User: The target is a DUF3253 domain-containing protein from the Bacteroidota/Chlorobiota group.

Target sequence: MKKSKQEIKNRILTFTKKRGPEKSVCPSEVTKDLFSDVWKDHVDDVRTAAGELQSERLISITQKGKEIKLDKAKGPIRLSIVDERK

Starting nanobody, numbered sequentially: QVQLVESGGGLVQAGGSLRLSCAASGFTVSDNFMGWYRQAPGKQRELVAAIYVNGKTNYADFVEGRFTISRGNAKNTVYLQMNSLSVEDTAVYYCATLEGSSRRSVSLYWGQGTQVTVSS

The two are predicted to dock like this:
């Protein structure tokens, strides 16, 4: 019933890796995949996992096309795989 | 099965050097992201150094040119050469990979870690 942090992180990584570094994923895509019809109860779990991945430099988080730290974001965010250093 | 085995940690005096090794099995290191992370007591795990599939590297700011990540592809091993160590480098060091370049799923794998202790 409850998903582990690592399982949620792996699912975020799977979605963002498949989407590629030039595109992005909405957190709700991942949340709905993991939690189906109860996904709204788990939005914070997925957001927390995304923050951890950002701190580990495995994904980037953007808002309105600009990279932003998760704790500074207000409203919708997008997630992207970190491809390579530029 | 994917396995990551870290070695090379230990006790070292400040200013000293250590070389960490991460022996990989079940996948090819040159085909995957490989990273070194560390976790000190009471702190979050943090990136130290990464090498991406395209060969480019990324180092945390605190590394300040002291560490070098590299691959030994013949040995399927990733290394972290650590020079000019200070007490602040004391932590458990973990090797990590994003494995599953197939289109089904990607998993983040961690080794068990190797302790690095820097004494003054």
């Amino acid at each position: 019933m409850k998903k582990s942090k690592q399982e949620i992180k792996n699912r975020i990584l799977t979605f963002t890796k498949k989407r590629g570094p030039e595109k992005s994923v909405c957190p709700s895509e991942v949340t709905k995949d993991l939690f189906s019809d109860v996904w709204k109860d788990h939005v914070d779990d997925v957001r927390t996992a995304a923050g951890e991945l950002q701190s580990e430099r495995l994904i980037s988080i953007t808002q309105k096309g600009k990279e932003i730290k998760l704790d500074k974001a207000k409203g919708p965010i997008r997630l992207s795989i970190v491809d390579e250093r530029k | 099965q994917v396995q990551l085995v870290e070695s090379g940690g230990g006790l070292v005096q400040a200013g000293g050097s250590l070389r960490l090794s991460c022996a990989a099995s079940g996948f090819t290191v040159s085909d995957n992201f490989m990273g070194w992370y560390r976790q000190a007591p009471g702190k979050q795990r943090e990136l130290v150094a990464a090498i991406y599939v395209n060969g480019k590297t990324n180092y945390a700011d605190f590394v300040e040119g002291r560490f070098t990540i590299s691959r030994g592809n013949a040995k399927n091993t990733v290394y972290l050469q650590m020079n000019s160590l200070s007490v602040e480098d004391t932590a458990v060091y973990y090797c990590a990979t994003l494995e599953g370049s197939s289109r089904r799923s990607v998993s983040l794998y961690w080794g068990q870690g190797t302790q690095v202790t820097v004494s003054s």

Advisor: All structures and outcomes here are computed predictions, with no experimental measurement behind them.

User: What does N54D+V106P do to the nanobody?

Advisor: N54 in CDR2 grazes target E84, while V106 in CDR3 rests against target L13, T14 and K17 and hydrogen-bonds to T14 through its backbone. The mutant is predicted to bind far more weakly, so the start remains the reference. No reliable pose emerges. Proline lacks an amide hydrogen and may disrupt that backbone bond, though either swap could be responsible.

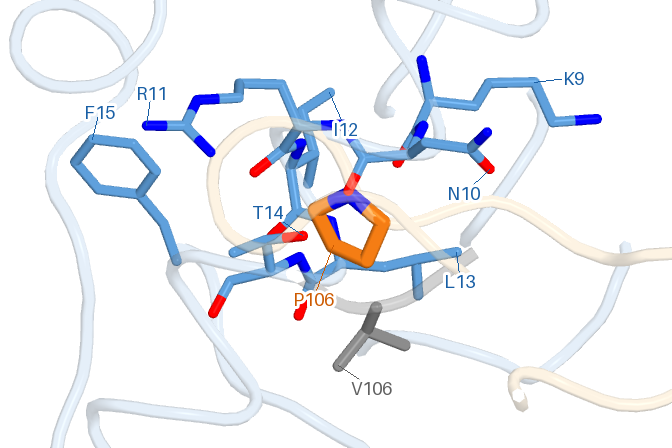
V106P overlaid on the earlier pose near target L13 and T14, with the old side chain gray, the new one orange and target residues blue. In every panel, a dashed line is a polar contact in that particular model; the text goes by what most predictions agree on, which may be fewer bonds.

User: And V106Y alone?

Advisor: This replaces the valine lying against the target helix at L13, T14 and K17. The modelled interface deteriorates sharply, leaving no dependable placement. The ring is probably too bulky for this spot.

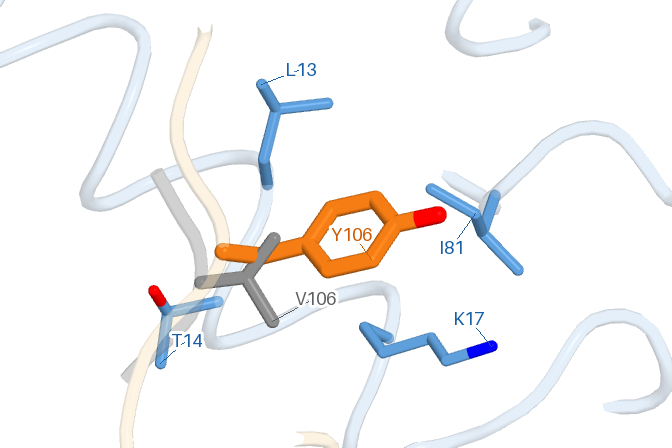
V106Y beside target L13, T14, K17 and I81.

User: What about Y52N+S107N?

Advisor: Y52 in CDR2 lies along target V82, D83 and E84, and S107 in CDR3 just brushes target N10. This mutant is predicted to bind more tightly and becomes the reference. N52 contacts target E84 and hydrogen-bonds to its backbone, while N107 sits against target N10 and bonds to it. Binder L108 also gains a backbone bond to target Q6, and binder W110 meets target E56. Short amides seem to suit both polar sites, but neither swap can take sole credit.

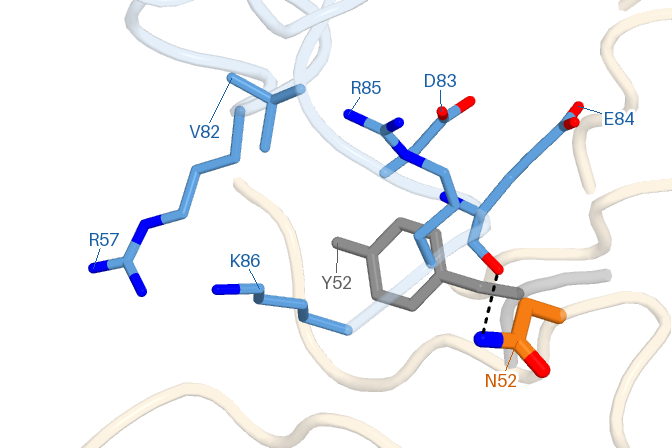
Y52N with target R57 and V82 through K86.

User: How does L108F fare?

Advisor: L108 in CDR3 touches target L13 and L58, and its backbone bonds to target Q6 and N10. The swap is predicted to weaken binding greatly. There is no trustworthy pose to inspect, but a rigid ring may crowd the site.

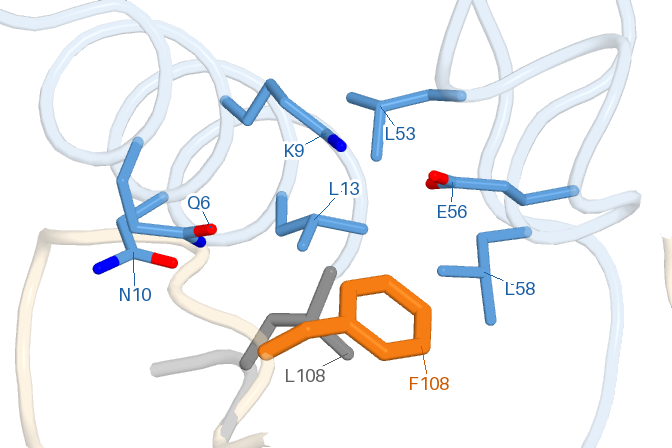
L108F overlaid on the earlier pose among target Q6, N10, L13 and L58.

User: And L108Q?

Advisor: It removes the same leucine from beside target L13 and L58. The modelled interaction gets stronger, making Y52N+S107N+L108Q the reference. Q108 hydrogen-bonds to target Q6, K9 and E56, leans on Q6 and keeps the backbone bond to N10. Binder K56 also gains a bond to the backbone of target K86. Glutamine both donates and accepts hydrogen bonds, so it likely satisfies polar neighbours that leucine's side chain cannot.

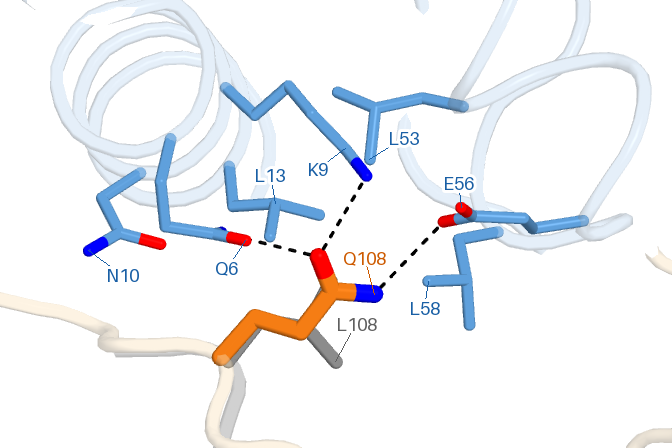
L108Q among target Q6, K9, N10 and E56.

User: What happens with Q108Y?

Advisor: The glutamine links target Q6, K9, N10 and E56. With tyrosine, the design is predicted to bind much worse, so Q108 stays. The ring contacts target Q6, K9, L13 and L58 but hydrogen-bonds only to E56. Elsewhere, binder Q44 gains a bond to target K5, binder Y37 and L47 rearrange their contacts, and binder N52 stops packing against target E84. The added nonpolar contact apparently cannot replace the polar network.

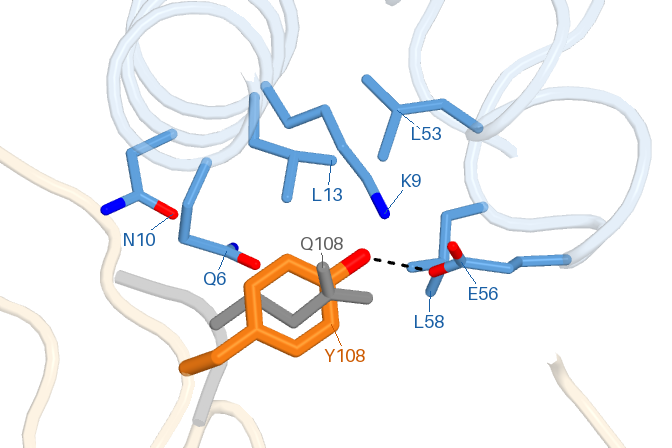
Q108Y among target Q6, K9, L13, E56 and L58.

User: What about L98D+R104L?

Advisor: Both sit in CDR3, where L98 presses against target L58 and R104 skims target T14 and K18. Predicted binding is far weaker, with no credible pose. Putting a charge against leucine is a plausible cause, although the two effects are not separated.

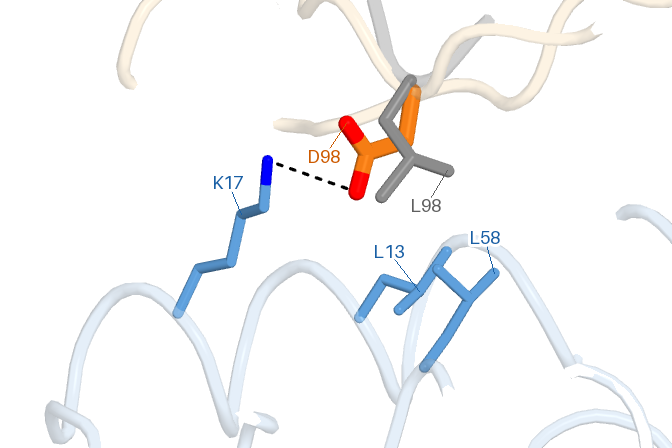
L98D near target L13, K17 and L58.

User: And F33K?

Advisor: F33 in CDR1 also rests on target L58. The modelled interaction gets much weaker, and the binder's position becomes uncertain. A charged, flexible lysine probably covers that leucine poorly.

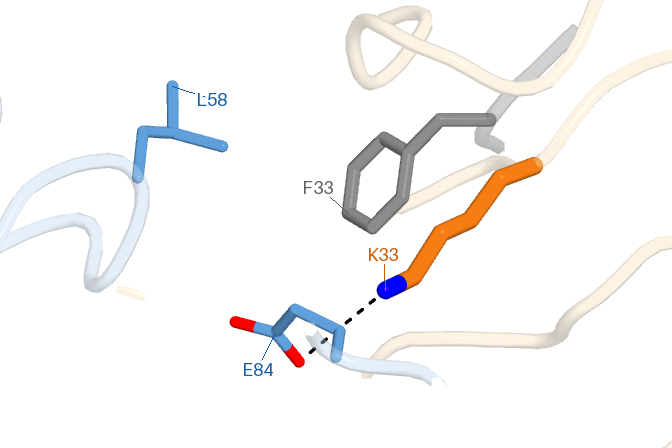
F33K near target L58 and E84.

User: What does N52D+N58Y do?

Advisor: N52 bonds to the backbone of target E84, while binder N58 in CDR2 has no lasting contact. The pair is predicted to weaken binding severely and gives no reliable pose. Aspartate may be repelled by E84 and cannot donate a hydrogen bond as asparagine does, but the tyrosine could also contribute.

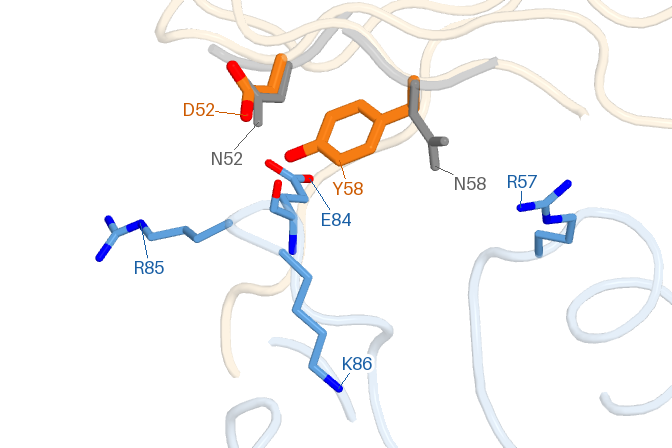
N52D+N58Y overlaid on the earlier pose near target R57, E84, R85 and K86.

User: How about S105T?

Advisor: S105 in CDR3 only grazes target T14. Predicted binding is essentially unchanged, and the reference keeps its serine. Threonine touches T14 just as lightly, so its extra methyl seems to add little.

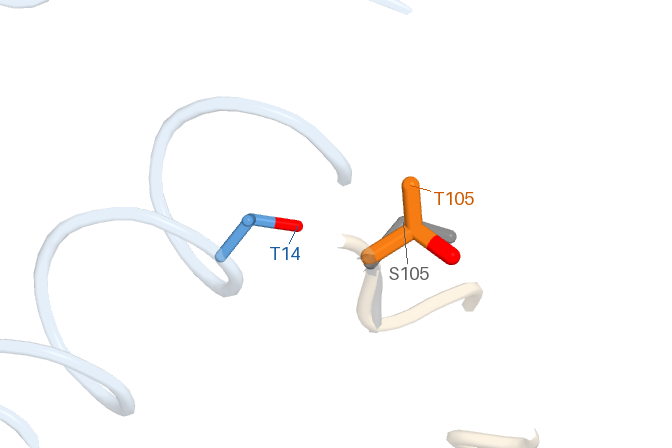
S105T beside target T14.

User: And L98F?

Advisor: L98 sits against target L58. The modelled interface deteriorates greatly. The binder adopts a different pose, with F98 against target K17, P21 and I81. This suggests that the original site needs the right size as well as nonpolar character.

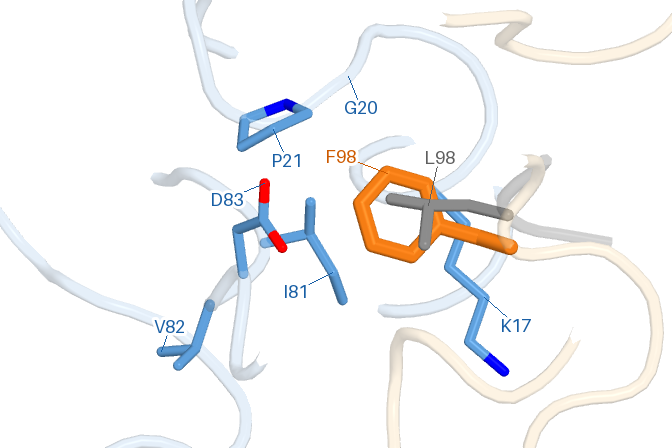
L98F near target K17, P21 and I81, with the old binder overlaid on the new pose.

User: What does R104Q change?

Advisor: R104 makes glancing contact with target T14 and K18. The mutant is predicted to bind about equally well and is not carried forward. Q104 brushes target R11 and T14, so the charge here seems dispensable. Binder K56 loses its contacts with target K86, and the contacts do not explain why that costs so little.

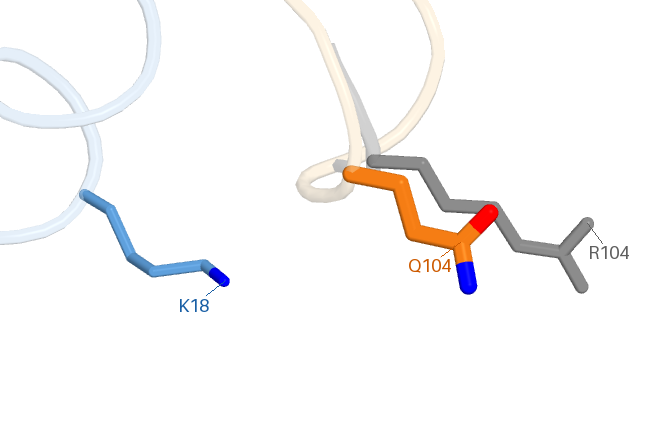
R104Q beside target K18.

User: What about N107V+Q108L?

Advisor: N107 bonds to target N10, and Q108 to target Q6, K9 and E56. This mutant is predicted to bind more weakly than the reference. V107 hardly reaches N10, while L108 returns to target L13 and L58 and makes only backbone bonds, to Q6 and N10. Losing the amides' hydrogen bonds is the likely cost.

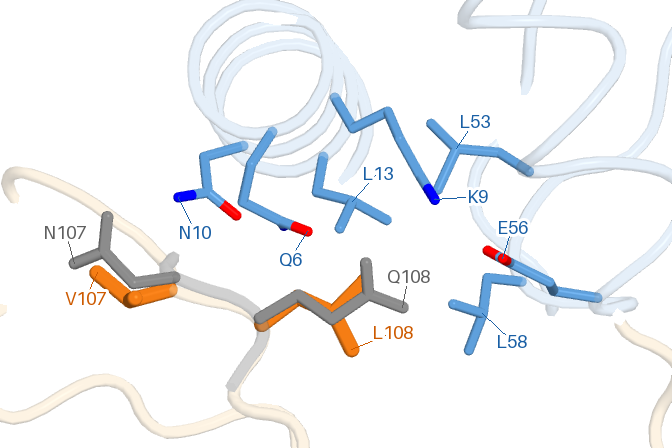
N107V+Q108L among target Q6, K9, N10, L13, E56 and L58.

User: And S105Q+N107Q?

Advisor: S105 skims target T14, and N107 both nestles against target N10 and bonds to it. The modelled interaction gets weaker. Q105 grazes target R11 and T14, and Q107 keeps the bond but loses the packing. Binder Q44 and R45 reach target S55, while binder Y37 loses its bond to the target E56 backbone and binder N52 its packing on target E84. The longer side chains may nudge the binder out of position.

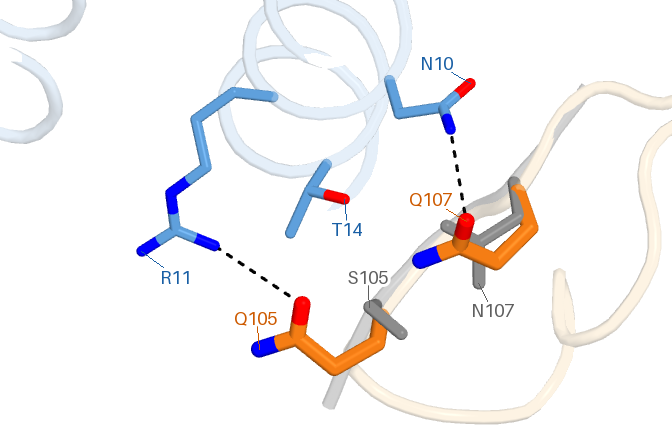
S105Q+N107Q near target N10, R11 and T14.

User: How does L98D+R103G fare?

Advisor: L98 contacts target L58, whereas R103 in CDR3 has no stable partner. The design is predicted to bind far worse and finds no convincing pose. Glycine may loosen the loop, but both mutants containing L98D fare alike, which points toward the aspartate.

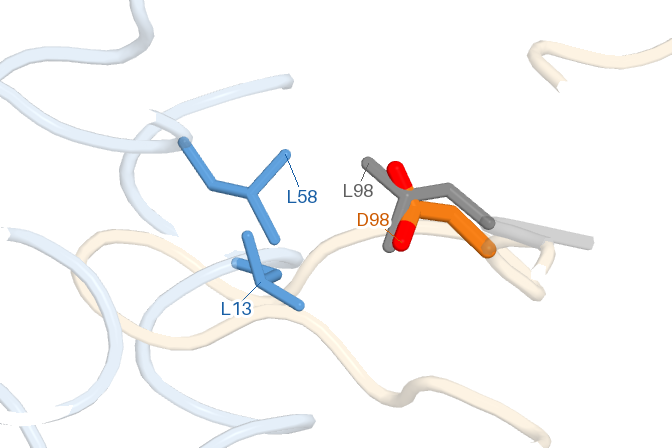
L98D overlaid on the earlier pose near target L13 and L58.

User: What about N54Q+V106K?

Advisor: In the reference, N54 lightly touches target R85, and V106 lies on target L13, T14 and K17. The modelled interface deteriorates severely, with no dependable pose. Lysine near target K17 could bring repulsion and poorer packing, though N54Q may share the blame.

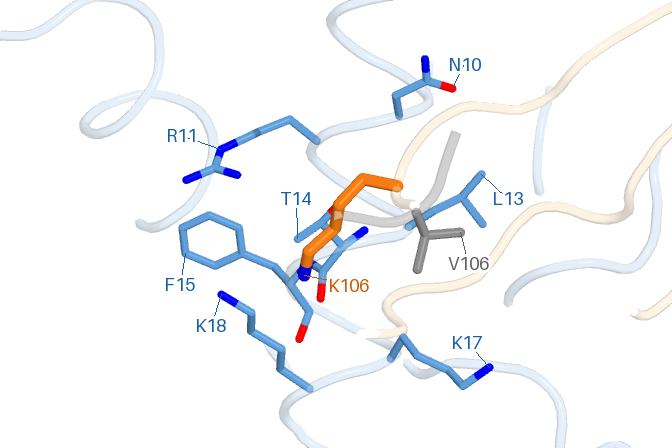
V106K overlaid on the earlier pose near target L13, T14, K17 and K18.

User: And K56F+L98T?

Advisor: Binder K56 in CDR2 bonds to the backbones of target R85 and K86 and rests against K86, while L98 meets target L58. Together the swaps are predicted to weaken binding greatly, and the placement is unresolved. Phenylalanine's side chain cannot make those bonds and threonine offers less nonpolar surface, so either might matter.

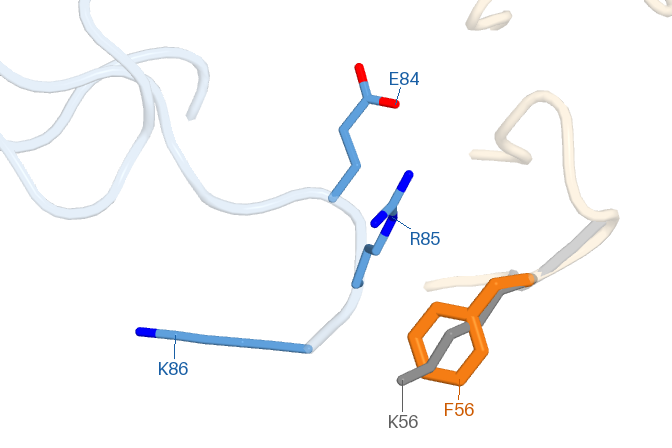
K56F overlaid on the earlier pose near target E84, R85 and K86.

User: What does K56Y+V106P do?

Advisor: K56 holds the target's tail at R85 and K86, and V106 holds its helix at L13, T14 and K17. The modelled interaction gets far weaker, without a trustworthy pose. Proline may again disturb the backbone bond to T14, although the tyrosine's share is unknown.

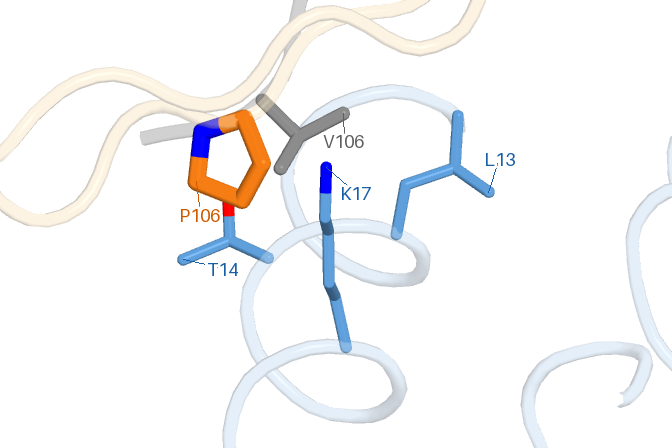
V106P beside target L13, T14 and K17.

User: And V106Q?

Advisor: The valine supplies packing against target L13, T14 and K17, plus the backbone bond. With glutamine, the mutant is predicted to bind much more weakly. Q106 merely brushes target N10 and T14, although binder F33 gains contact with target E84. A compact, branched, nonpolar side chain seems to fit this helix face better.

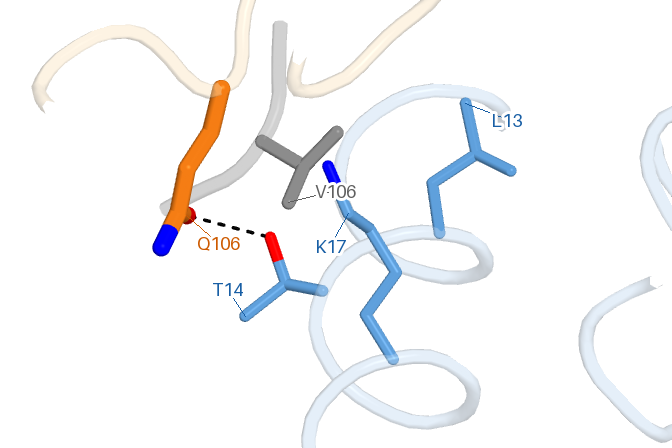
V106Q beside target L13, T14 and K17.

User: Which design comes out best overall?

Advisor: Y52N+S107N+L108Q is predicted to bind far better than the start, with moderate confidence in its modelled interface.

Its sequence: QVQLVESGGGLVQAGGSLRLSCAASGFTVSDNFMGWYRQAPGKQRELVAAINVNGKTNYADFVEGRFTISRGNAKNTVYLQMNSLSVEDTAVYYCATLEGSSRRSVNQYWGQGTQVTVSS

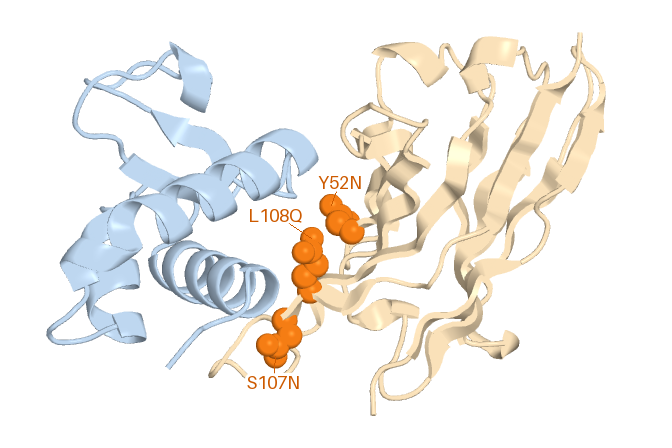
The final complex, with the target pale blue, the binder pale orange and the side chains from Y52N+S107N+L108Q as orange spheres.

User: What does this target want from a binder?

Advisor: The predictions favor closely fitted nonpolar contacts flanked by hydrogen-bonding amides. Binder V106 covers target L13, T14 and K17, and binder F33 and L98 cover target L58. Glutamine suits binder position 108, linking target Q6, K9 and E56. Asparagines at 52 and 107, supported as a pair, engage the target E84 backbone and target N10. Binder K56 reaches the target's tail, while framework Y37, L47 and W110, never varied, meet target E56 and R57.

The predictions argue against rings at binder positions 98, 106 and 108, glutamine at 106 and lysine at 33. From paired swaps only, they also disfavor proline or lysine at 106, aspartate at 52 or 98, threonine at 98 and aromatics at 56. Positions 104 and 105 tolerate glutamine and threonine respectively, with no predicted gain.